Engineer: The site on this exonuclease domain-containing protein from Enterobacteriaceae mixes hydrophobic side chains with acidic groups and exposed loop backbone. How does a 69-residue minibinder cover the greasy parts while satisfying the polar groups it takes away from water?

The target is: MRLQFPWPGPTQRWRKLHQQQQRWQQTGGLPPALQRLVNTPLPGADTLLHDYPWLAFDFETSGMNAEQAHILSIGFVPVLARQIALDQAQHHYVSSSVTIAAQTAVLTHITPEMLKNAAGIDAVMEQLFTHLAGHVAVVHGKMVEARFINHYLMTRYGLDTLPIIWLDTLEMGRRHQRLQQDGREDYRLASLRSRCGLPSYTAHNALSDAVATAELALAQLACRFCSIPPTIGAILG

The starting binder is: SIEEIKRLILIIIGISKAPGKPEKEILKRYSEKSFELLAKQLGISVEEFKKLMKEDPGKLQELVDKLKE

Co-folded model of the target and the binder:
């Protein structure tokens, strides 16, 4: 007798992903990096995850509500063949014409002077989309990053949801805890890192957190797939 | 930029100070070009960078602090 797993539709998720790519490809007036991103061929479900490039990234924001808060900085770093490529890591402050309250700047360690002289959001997003094209997006707590990106996209192009593949270390941590039948657990980046035996670190900014997220993703995948290399289809499942 | 380089080296220093034997995992987890970049910015060889990471991360901290003069 064969067990029926709910195969939650890597086929359906792949179909929706390709449909979204087609919608974006039909949208005119895209800046060059976003145009390249939406024109980049999507990998097949049988593509080995570690043979495909990743971009780990993180946002520092003035708040959690993408409609009212602003991205203050973006940090990102590629992961290639299981190795974090710090030589390609970037951090970008985002300027704002809106007066960011001094208390927000103190809490984030981002001064008004840093933001005043920084590039605008469009230039910074051009950098993010340039490096994200053809990469799996690796984040901790996708809901936050996706909401800010979607708000930005909807505001400018009337369409949201990039046709990209996400690897969410928070969701991987949540699924692992459910499989262990652990009760209520803390899914913060530092807590999940500690449970994987990763060392603590003291820097709390978008670049440091992006690197820490990349390390967590590698550790979580090694724990789950030590005998069989993961495919992109397996992480979508 | 100097600020980005300092942040990257501080990440490595923080990991190197952790209990256990973290330097072996750092060498596997990061590309060789990562170490080439960081060592170059500090004005030392890759071999010296890796040696300090293993044996004296406090010295790496001193070198990072001198980047701004």
């Amino acid at each position: 007798m064969r067990l029926q797993f709910p195969w939650p539709g890597p086929t359906q998720r792949w179909r929706k992903l390709h449909q979204q790519q087609q919608r974006w490809q039909q949208t005119g007036g895209l800046p060059p990096a976003l145009q390249r991103l939406v024109n980049t061929p999507l990998p097949g479900a049988d593509t080995l995850l570690h043979d495909y490039p990743w971009l780990a990234f993180d946002f520092e924001t003035s708040g959690m509500n993408a409609e009212q808060a602003h991205i203050l900085s973006i940090g990102f770093v590629p992961v290639l063949a299981r190795q974090i490529a710090l030589d390609q890591a970037q951090h970008h402050y985002v300027s704002s014409s809106v007066t960011i309250a001094a208390q927000t700047a103190v809490l984030t360690h981002i001064t008004p002077e840093m933001l005043k002289n920084a590039a605008g959001i469009d230039a910074v997003m051009e950098q993010l989309f340039t490096h994200l094209a053809g990469h799996v997006a690796v984040v901790h707590g996708k809901m936050v990053e996706a909401r800010f990106i979607n708000h930005y996209l909807m505001t400018r192009y009337g369409l949201d949801t990039l046709p990209i593949i996400w690897l969410d270390t928070l969701e991987m941590g949540r699924r692992h805890q459910r499989l262990q039948q652990d009760g209520r657990e803390d899914y913060r980046l530092a807590s999940l890192r500690s449970r994987c035996g990763l060392p603590s670190y003291t820097a709390h900014n978008a670049l440091s957190d992006a690197v820490a997220t990349a390390e967590l993703a590698l550790a979580q995948l090694a724990c789950r797939f030590c005998s069989i290399p993961p495919t992109i289809g397996a992480i979508l499942g | 930029s100097i600020e980005e380089i300092k942040r990257l080296i501080l990440i490595i220093i923080g990991i190197s100070k952790a209990p256990g034997k973290p330097e072996k995992e750092i060498l596997k987890r990061y590309s060789e070009k990562s170490f080439e970049l960081l060592a170059k910015q500090l004005g030392i060889s890759v071999e010296e960078f890796k040696k300090l990471m293993k044996e004296d991360p406090g010295k790496l901290q001193e070198l990072v602090d001198k980047l701004k003069e």

Analyst: Its first helix lies across the target's L86, L207 and V211, while binder residues 29 to 34 hydrogen-bond to the target's backbone at I84 and L86 and to its E215. All structures and binding outcomes here are computed, not measured. Each trial is compared with the reference, the best design so far.

Engineer: The binder's R7, in the first helix, hydrogen-bonds to target Y93 and rests against N205. Is it correct to say that R7I is predicted to outperform the reference?

Analyst: Correct; it outperforms the reference in the prediction and is carried forward. I7 gives up both contacts and sits against target S208, while binder E4 gains contact with target L207. A compact hydrophobic side chain may suit the start of this target helix better than a long, charged one.

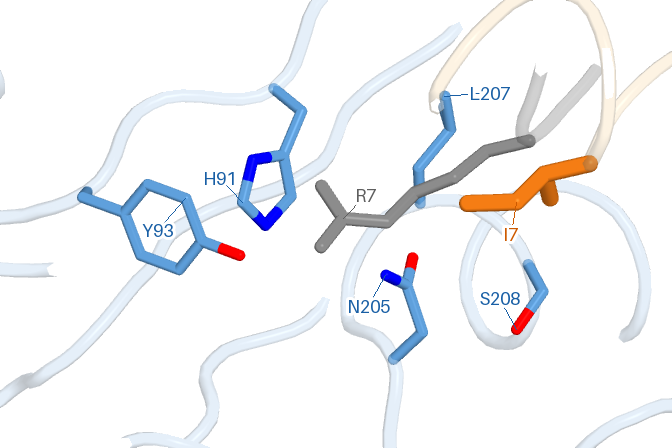
R7I is shown with target H91, Y93, N205, L207 and S208, with the old side chain gray, the new one orange and the target's residues blue. Each close-up shows one of several predicted models, with close polar atoms joined by dashes; the text goes by what most predictions agree on, which may be fewer bonds.

Engineer: Binder S34, in the third helix, touches target L86 and hydrogen-bonds to the backbone of I84 and L86. Does S34Q enhance binding?

Analyst: No, it sharply reduces predicted binding, and S34 stays. The variant has no reliable placement on the target. Glutamine can form hydrogen bonds too, but is probably too long to make them where serine's hydroxyl fits.

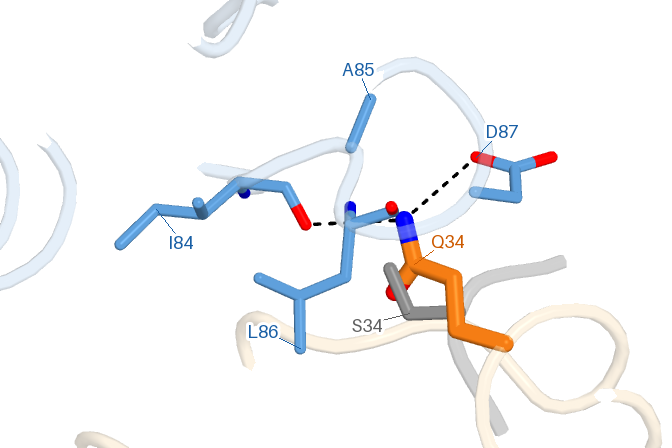
S34Q is shown with target I84, A85, L86 and D87.

Engineer: S31, in the binder loop before that helix, pairs backbone to backbone with target I84. Is S31R an upgrade?

Analyst: No, it's a large predicted downgrade, with no trustworthy pose. The original bond needs no particular side chain, so it doesn't explain the result. Arginine may crowd the close approach of the two backbones.

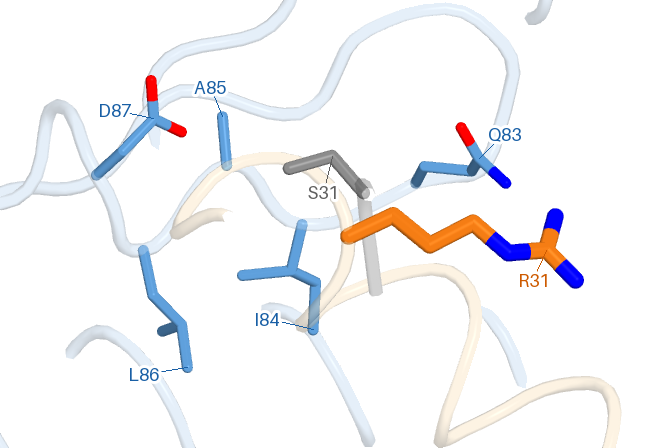
S31R is laid onto the earlier design's pose, beside target Q83, I84, L86 and D87.

Engineer: Back at binder S34, with its bonds to the target's loop backbone, does S34I strengthen or weaken the complex?

Analyst: It greatly weakens the modelled complex. The binder adopts a different pose, in which I34 has no stable target contact. Isoleucine is bulkier and lacks the hydroxyl; together with glutamine, it suggests that this position needs to be both small and polar.

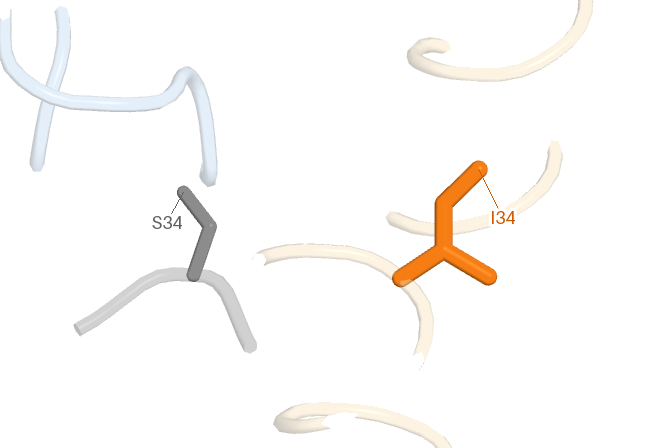
S34I is shown with the old binder laid onto the new pose and no target residue close enough to draw.

Engineer: The binder's loop residue Y30 lies against target I84, L86, V211 and E215, and hydrogen-bonds to that glutamate. Does Y30K outperform the reference?

Analyst: No, it is predicted to underperform by a wide margin, and no convincing complex emerges. Lysine could in principle pair with target E215, but a thin, charged chain probably cannot replace a ring over the neighbouring hydrophobic surface.

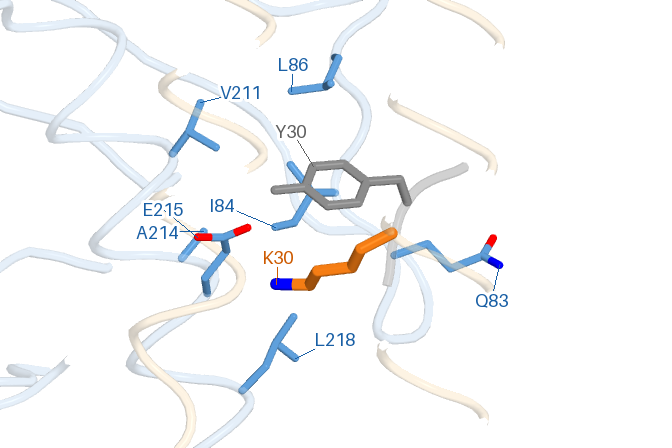
Y30K is laid onto the earlier design's pose, with target I84, L86, V211 and E215.

Engineer: Binder G14, in the first helix, only grazes target P199. Does G14R enhance binding?

Analyst: No, predicted binding is essentially unaltered, so the swap is not kept. R14 reaches target S200 and Y201 and hydrogen-bonds to the S200 backbone, but it also approaches the positive target R193. Binder R29 loses its salt bridge to target E215 as well. The gains and costs may cancel.

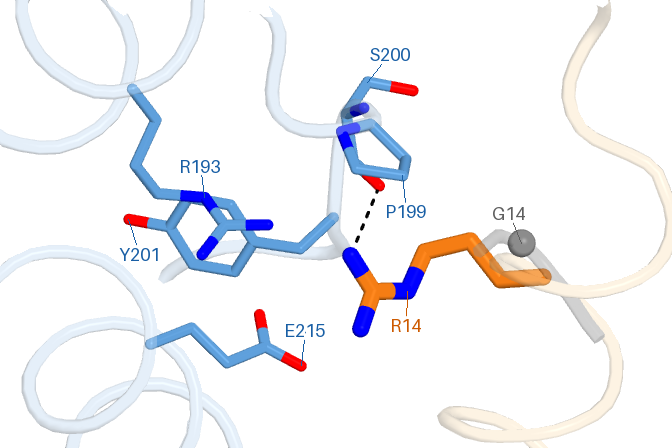
G14R is shown with target R193, P199, S200 and Y201.

Engineer: L38, in the binder's third helix, makes only marginal contact with target L86. Is L38A an upgrade?

Analyst: No, it's a steep downgrade in the prediction, leaving no dependable pose. So light a contact doesn't account for that. The leucine may instead support the binder's own fold, holding nearby interface residues in place.

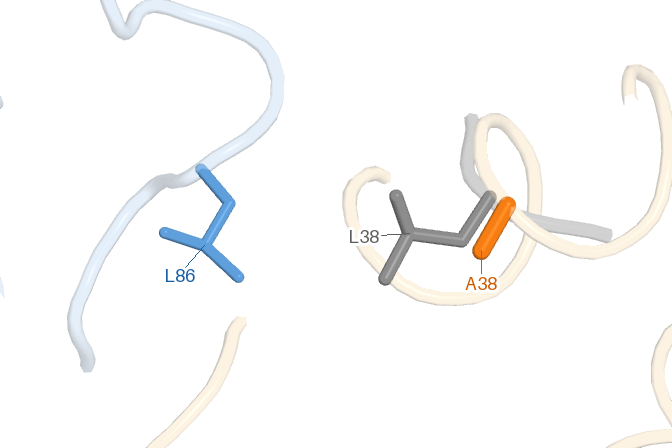
L38A is shown with target L86.

Engineer: Binder L8, in the first helix, nestles among target L86, A89 and L207. Does L8Q strengthen or weaken the complex?

Analyst: It weakens the predicted complex severely. Q8 still touches target L86 and hydrogen-bonds to its backbone, but loses A89 and L207, and binder R29 stops packing against target I84. The new bond apparently cannot repay the loss of leucine's hydrophobic fit.

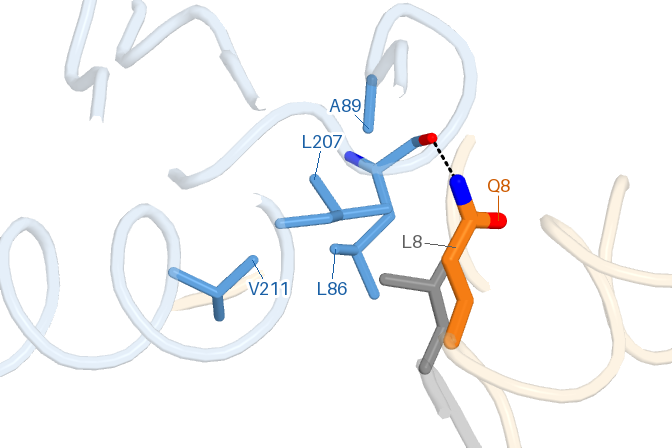
L8Q is shown with target L86, A89, L207 and V211.

Engineer: One turn earlier, binder E4 contacts target H91 and L207 and hydrogen-bonds to the H91 backbone. Is it correct to say that E4D outperforms the reference?

Analyst: Correct; it is predicted to, and it joins R7I in the reference. D4 keeps both contacts and now bonds to the histidine itself. Binder S31 gains a hydrogen bond to target D87, although the salt bridge from binder R29 to target E215 goes, as does the contact of binder Y30 with target V211. The shorter acid may place its carboxylate better for the histidine.

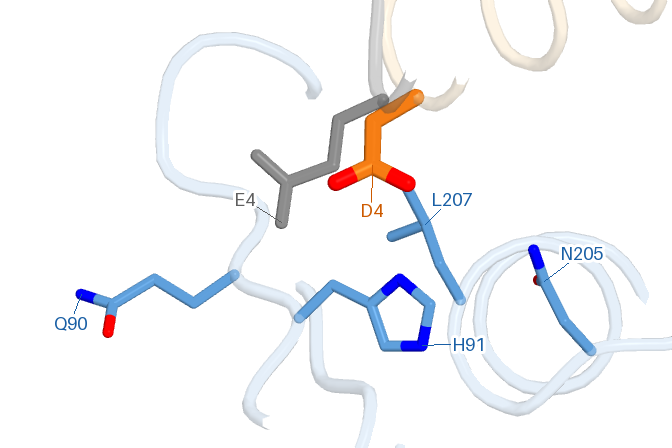
E4D is shown with target Q90, H91, N205 and L207.

Engineer: Binder Y30 now rests on target I84 and L86 and still bonds to E215. Does Y30H enhance binding?

Analyst: No, it reduces predicted binding, though less drastically than lysine. H30 keeps those partners and the hydrogen bond, and binder A18 and R29 gain contacts with target P199 and L218, respectively. However, hydrogen bonds from binder K28 to target Q83 and from binder S31 to target D87 disappear. The smaller, more polar ring may seat the loop less well.

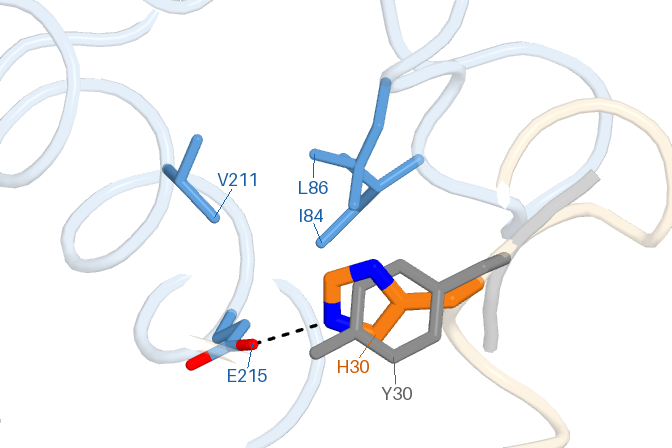
Y30H is shown with target I84, L86, V211 and E215.

Engineer: R29, ending the binder's second helix, leans on target I84 and shares a backbone hydrogen bond with it. Is R29Q an upgrade?

Analyst: Yes, it's a predicted upgrade, and the reference takes it on. Q29 keeps the backbone bond without the packing, and binder A18 gains contact with target P199. Arginine's salt bridge is already absent in the design being edited, so its charge may be dispensable, but the contacts don't clearly explain the gain.

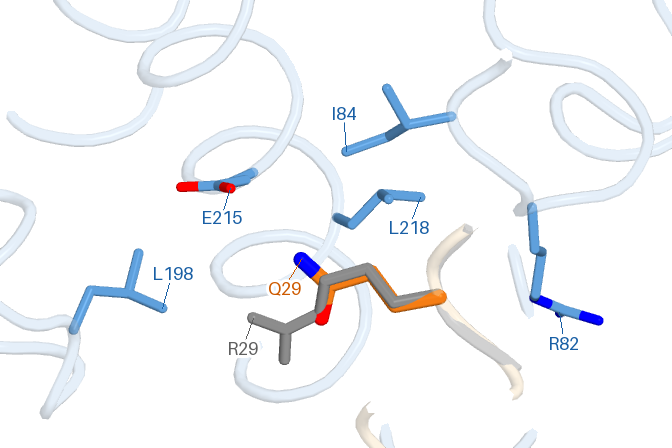
R29Q is shown with target R82, I84, E215 and L218.

Engineer: Binder D4 bonds to target H91 and touches L207, while binder L8 sits against target L86 and L207. Does D4Y+L8E strengthen or weaken the complex?

Analyst: It weakens it greatly in the prediction, and no credible pose remains. Burying a carboxylate between leucines is likely costly, and tyrosine may disrupt the histidine contact. With both swaps made together, neither can take the blame alone.

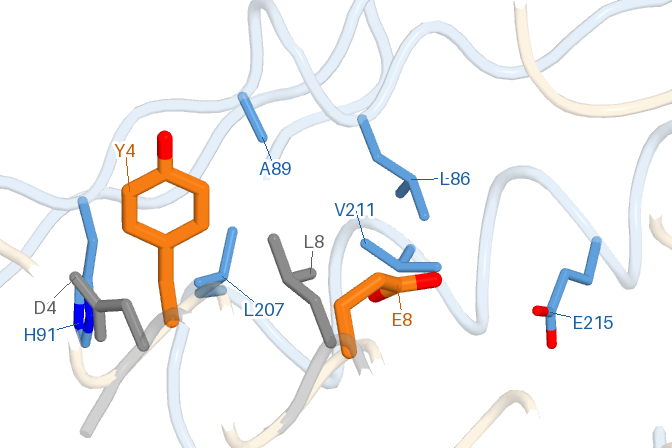
D4Y+L8E is laid onto the earlier design's pose, with target L86, A89, H91 and L207.

Engineer: Binder S31 now bonds to target D87 as well as to the I84 backbone. Does S31R outperform this reference?

Analyst: No, it again falls far short in predicted binding, without a reliable pose. A nearby acid does not guarantee a useful salt bridge. The same result in two backgrounds suggests that this loop accommodates arginine poorly.

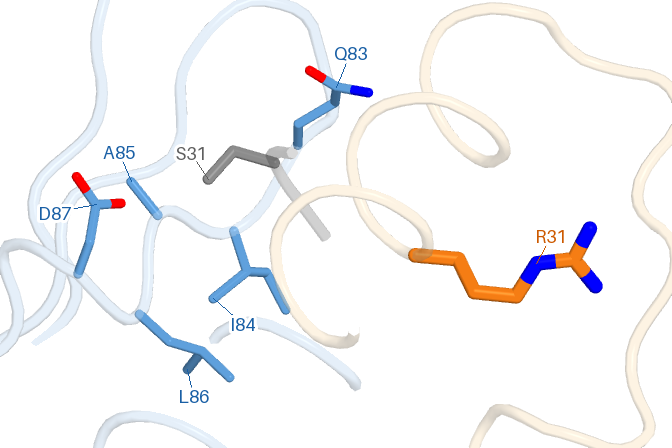
S31R is laid onto the earlier design's pose, with target Q83, I84, A85, L86 and D87.

Engineer: V64, in the binder's fifth helix, has no persistent contact with the target. Does V64A enhance binding?

Analyst: No, computed binding is about the same, and valine stays. A64 makes no lasting contact either, so the trimming probably has little effect on the binding face.

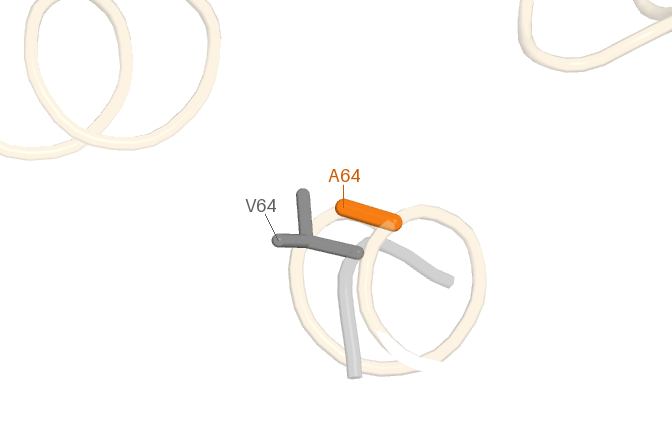
V64A is shown with no target residue near enough to draw.

Engineer: Returning to binder L8, against target L86 and L207, is L8F an upgrade?

Analyst: No, it's a major predicted downgrade. F8 keeps both leucines and adds target V211. But binder D4 loses its hold on target H91, and binder I11 trades target S208 for Y201. The larger ring seems to displace the helix, so being hydrophobic is probably not enough here.

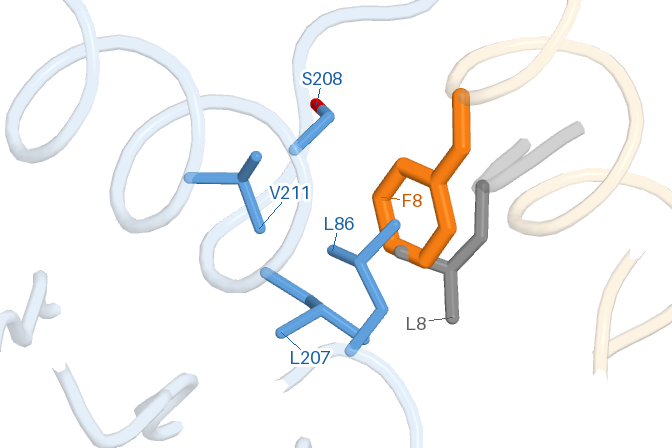
L8F is shown with target L86, L207, S208 and V211.

Engineer: Binder L8 has those same two leucine partners, and K33, in the binder's third helix, touches target D87. Does L8M+K33N strengthen or weaken the complex?

Analyst: It weakens the modelled complex, so neither swap is kept. M8 and N33 retain the same partners, and the contacts offer no explanation. Methionine's flexibility or the loss of a positive charge near target D87 could matter, but the trial cannot separate them.

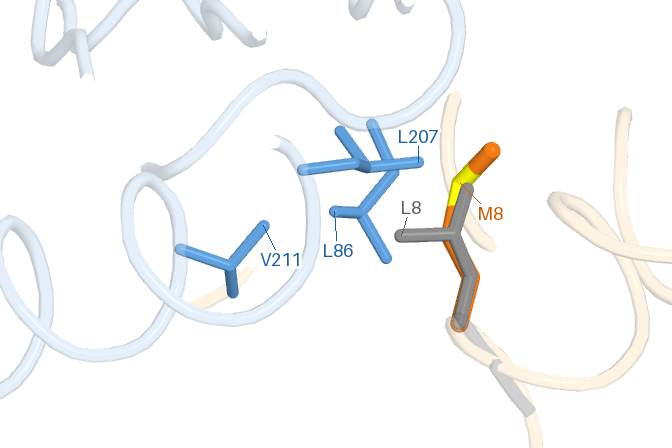
L8M is shown with target L86, L207 and V211.

Engineer: Binder G14 just brushes target P199, and E23, in the binder's second helix, has no consistent target contact. Is it correct to say that G14S+E23A outperforms the reference?

Analyst: Correct; predicted binding improves, and both swaps are kept. S14 meets target Y201, while A23 lightly touches target G197 and L198. Binder I11, P22 and I26 gain contacts with target Y201, C196 and E215, respectively. Binder I15 loses target E215, and the hydrogen bonds from binder K28 and S31 to target Q83 and D87 go. Serine may fill a small gap, and removing the glutamate may let the second helix settle closer, but neither swap is isolated.

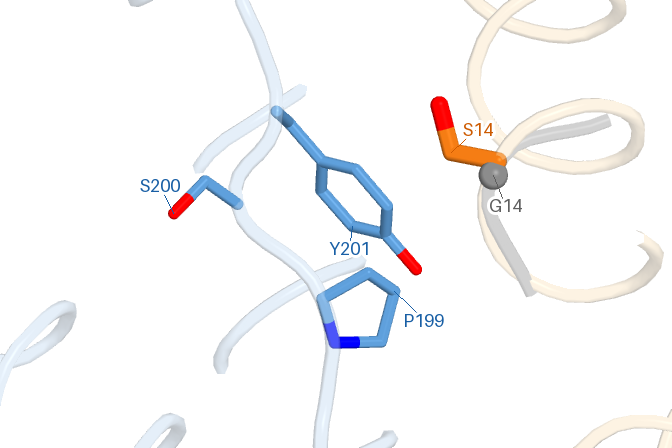
G14S is shown with target P199, S200 and Y201.

Engineer: Which design comes out best overall?

Analyst: The one carrying E4D+R7I+G14S+E23A+R29Q. Its predicted binding is far better than the start's, and its interface is modelled with confidence.

Its sequence is: SIEDIKILILIIISISKAPGKPAKEILKQYSEKSFELLAKQLGISVEEFKKLMKEDPGKLQELVDKLKE

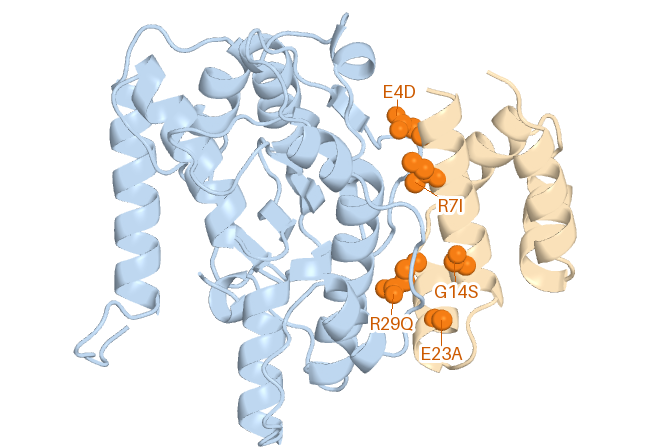
The whole final complex is shown with the target pale blue, the binder pale orange and the side chains that differ from the start as orange spheres.

Engineer: What does this target want from a binder?

Analyst: The predictions favor a closely fitted hydrophobic face on the first helix: leucine at binder position 8 against target L86 and L207, and isoleucine at 7 against target A203 and S208. A short acid at 4 suits target H91. Binder I11, I12, I15 and I26 extend the packing, though no swap tests them. Serine at 14 and alanine at 23 are favored as a pair.

Along the target's I84 to D87 loop, they favor backbone hydrogen bonds, with glutamine at binder position 29 and small, polar serines at 31 and 34. Tyrosine at 30 both covers hydrophobic surface and bonds to target E215, and binder L38 is worth keeping despite its slight contact.

They disfavor bulky replacements at 31 and 34, polar or oversized ones at 8, and lysine or histidine at 30. An added contact is a poor guide to predicted binding when it disturbs the fit of its neighbours.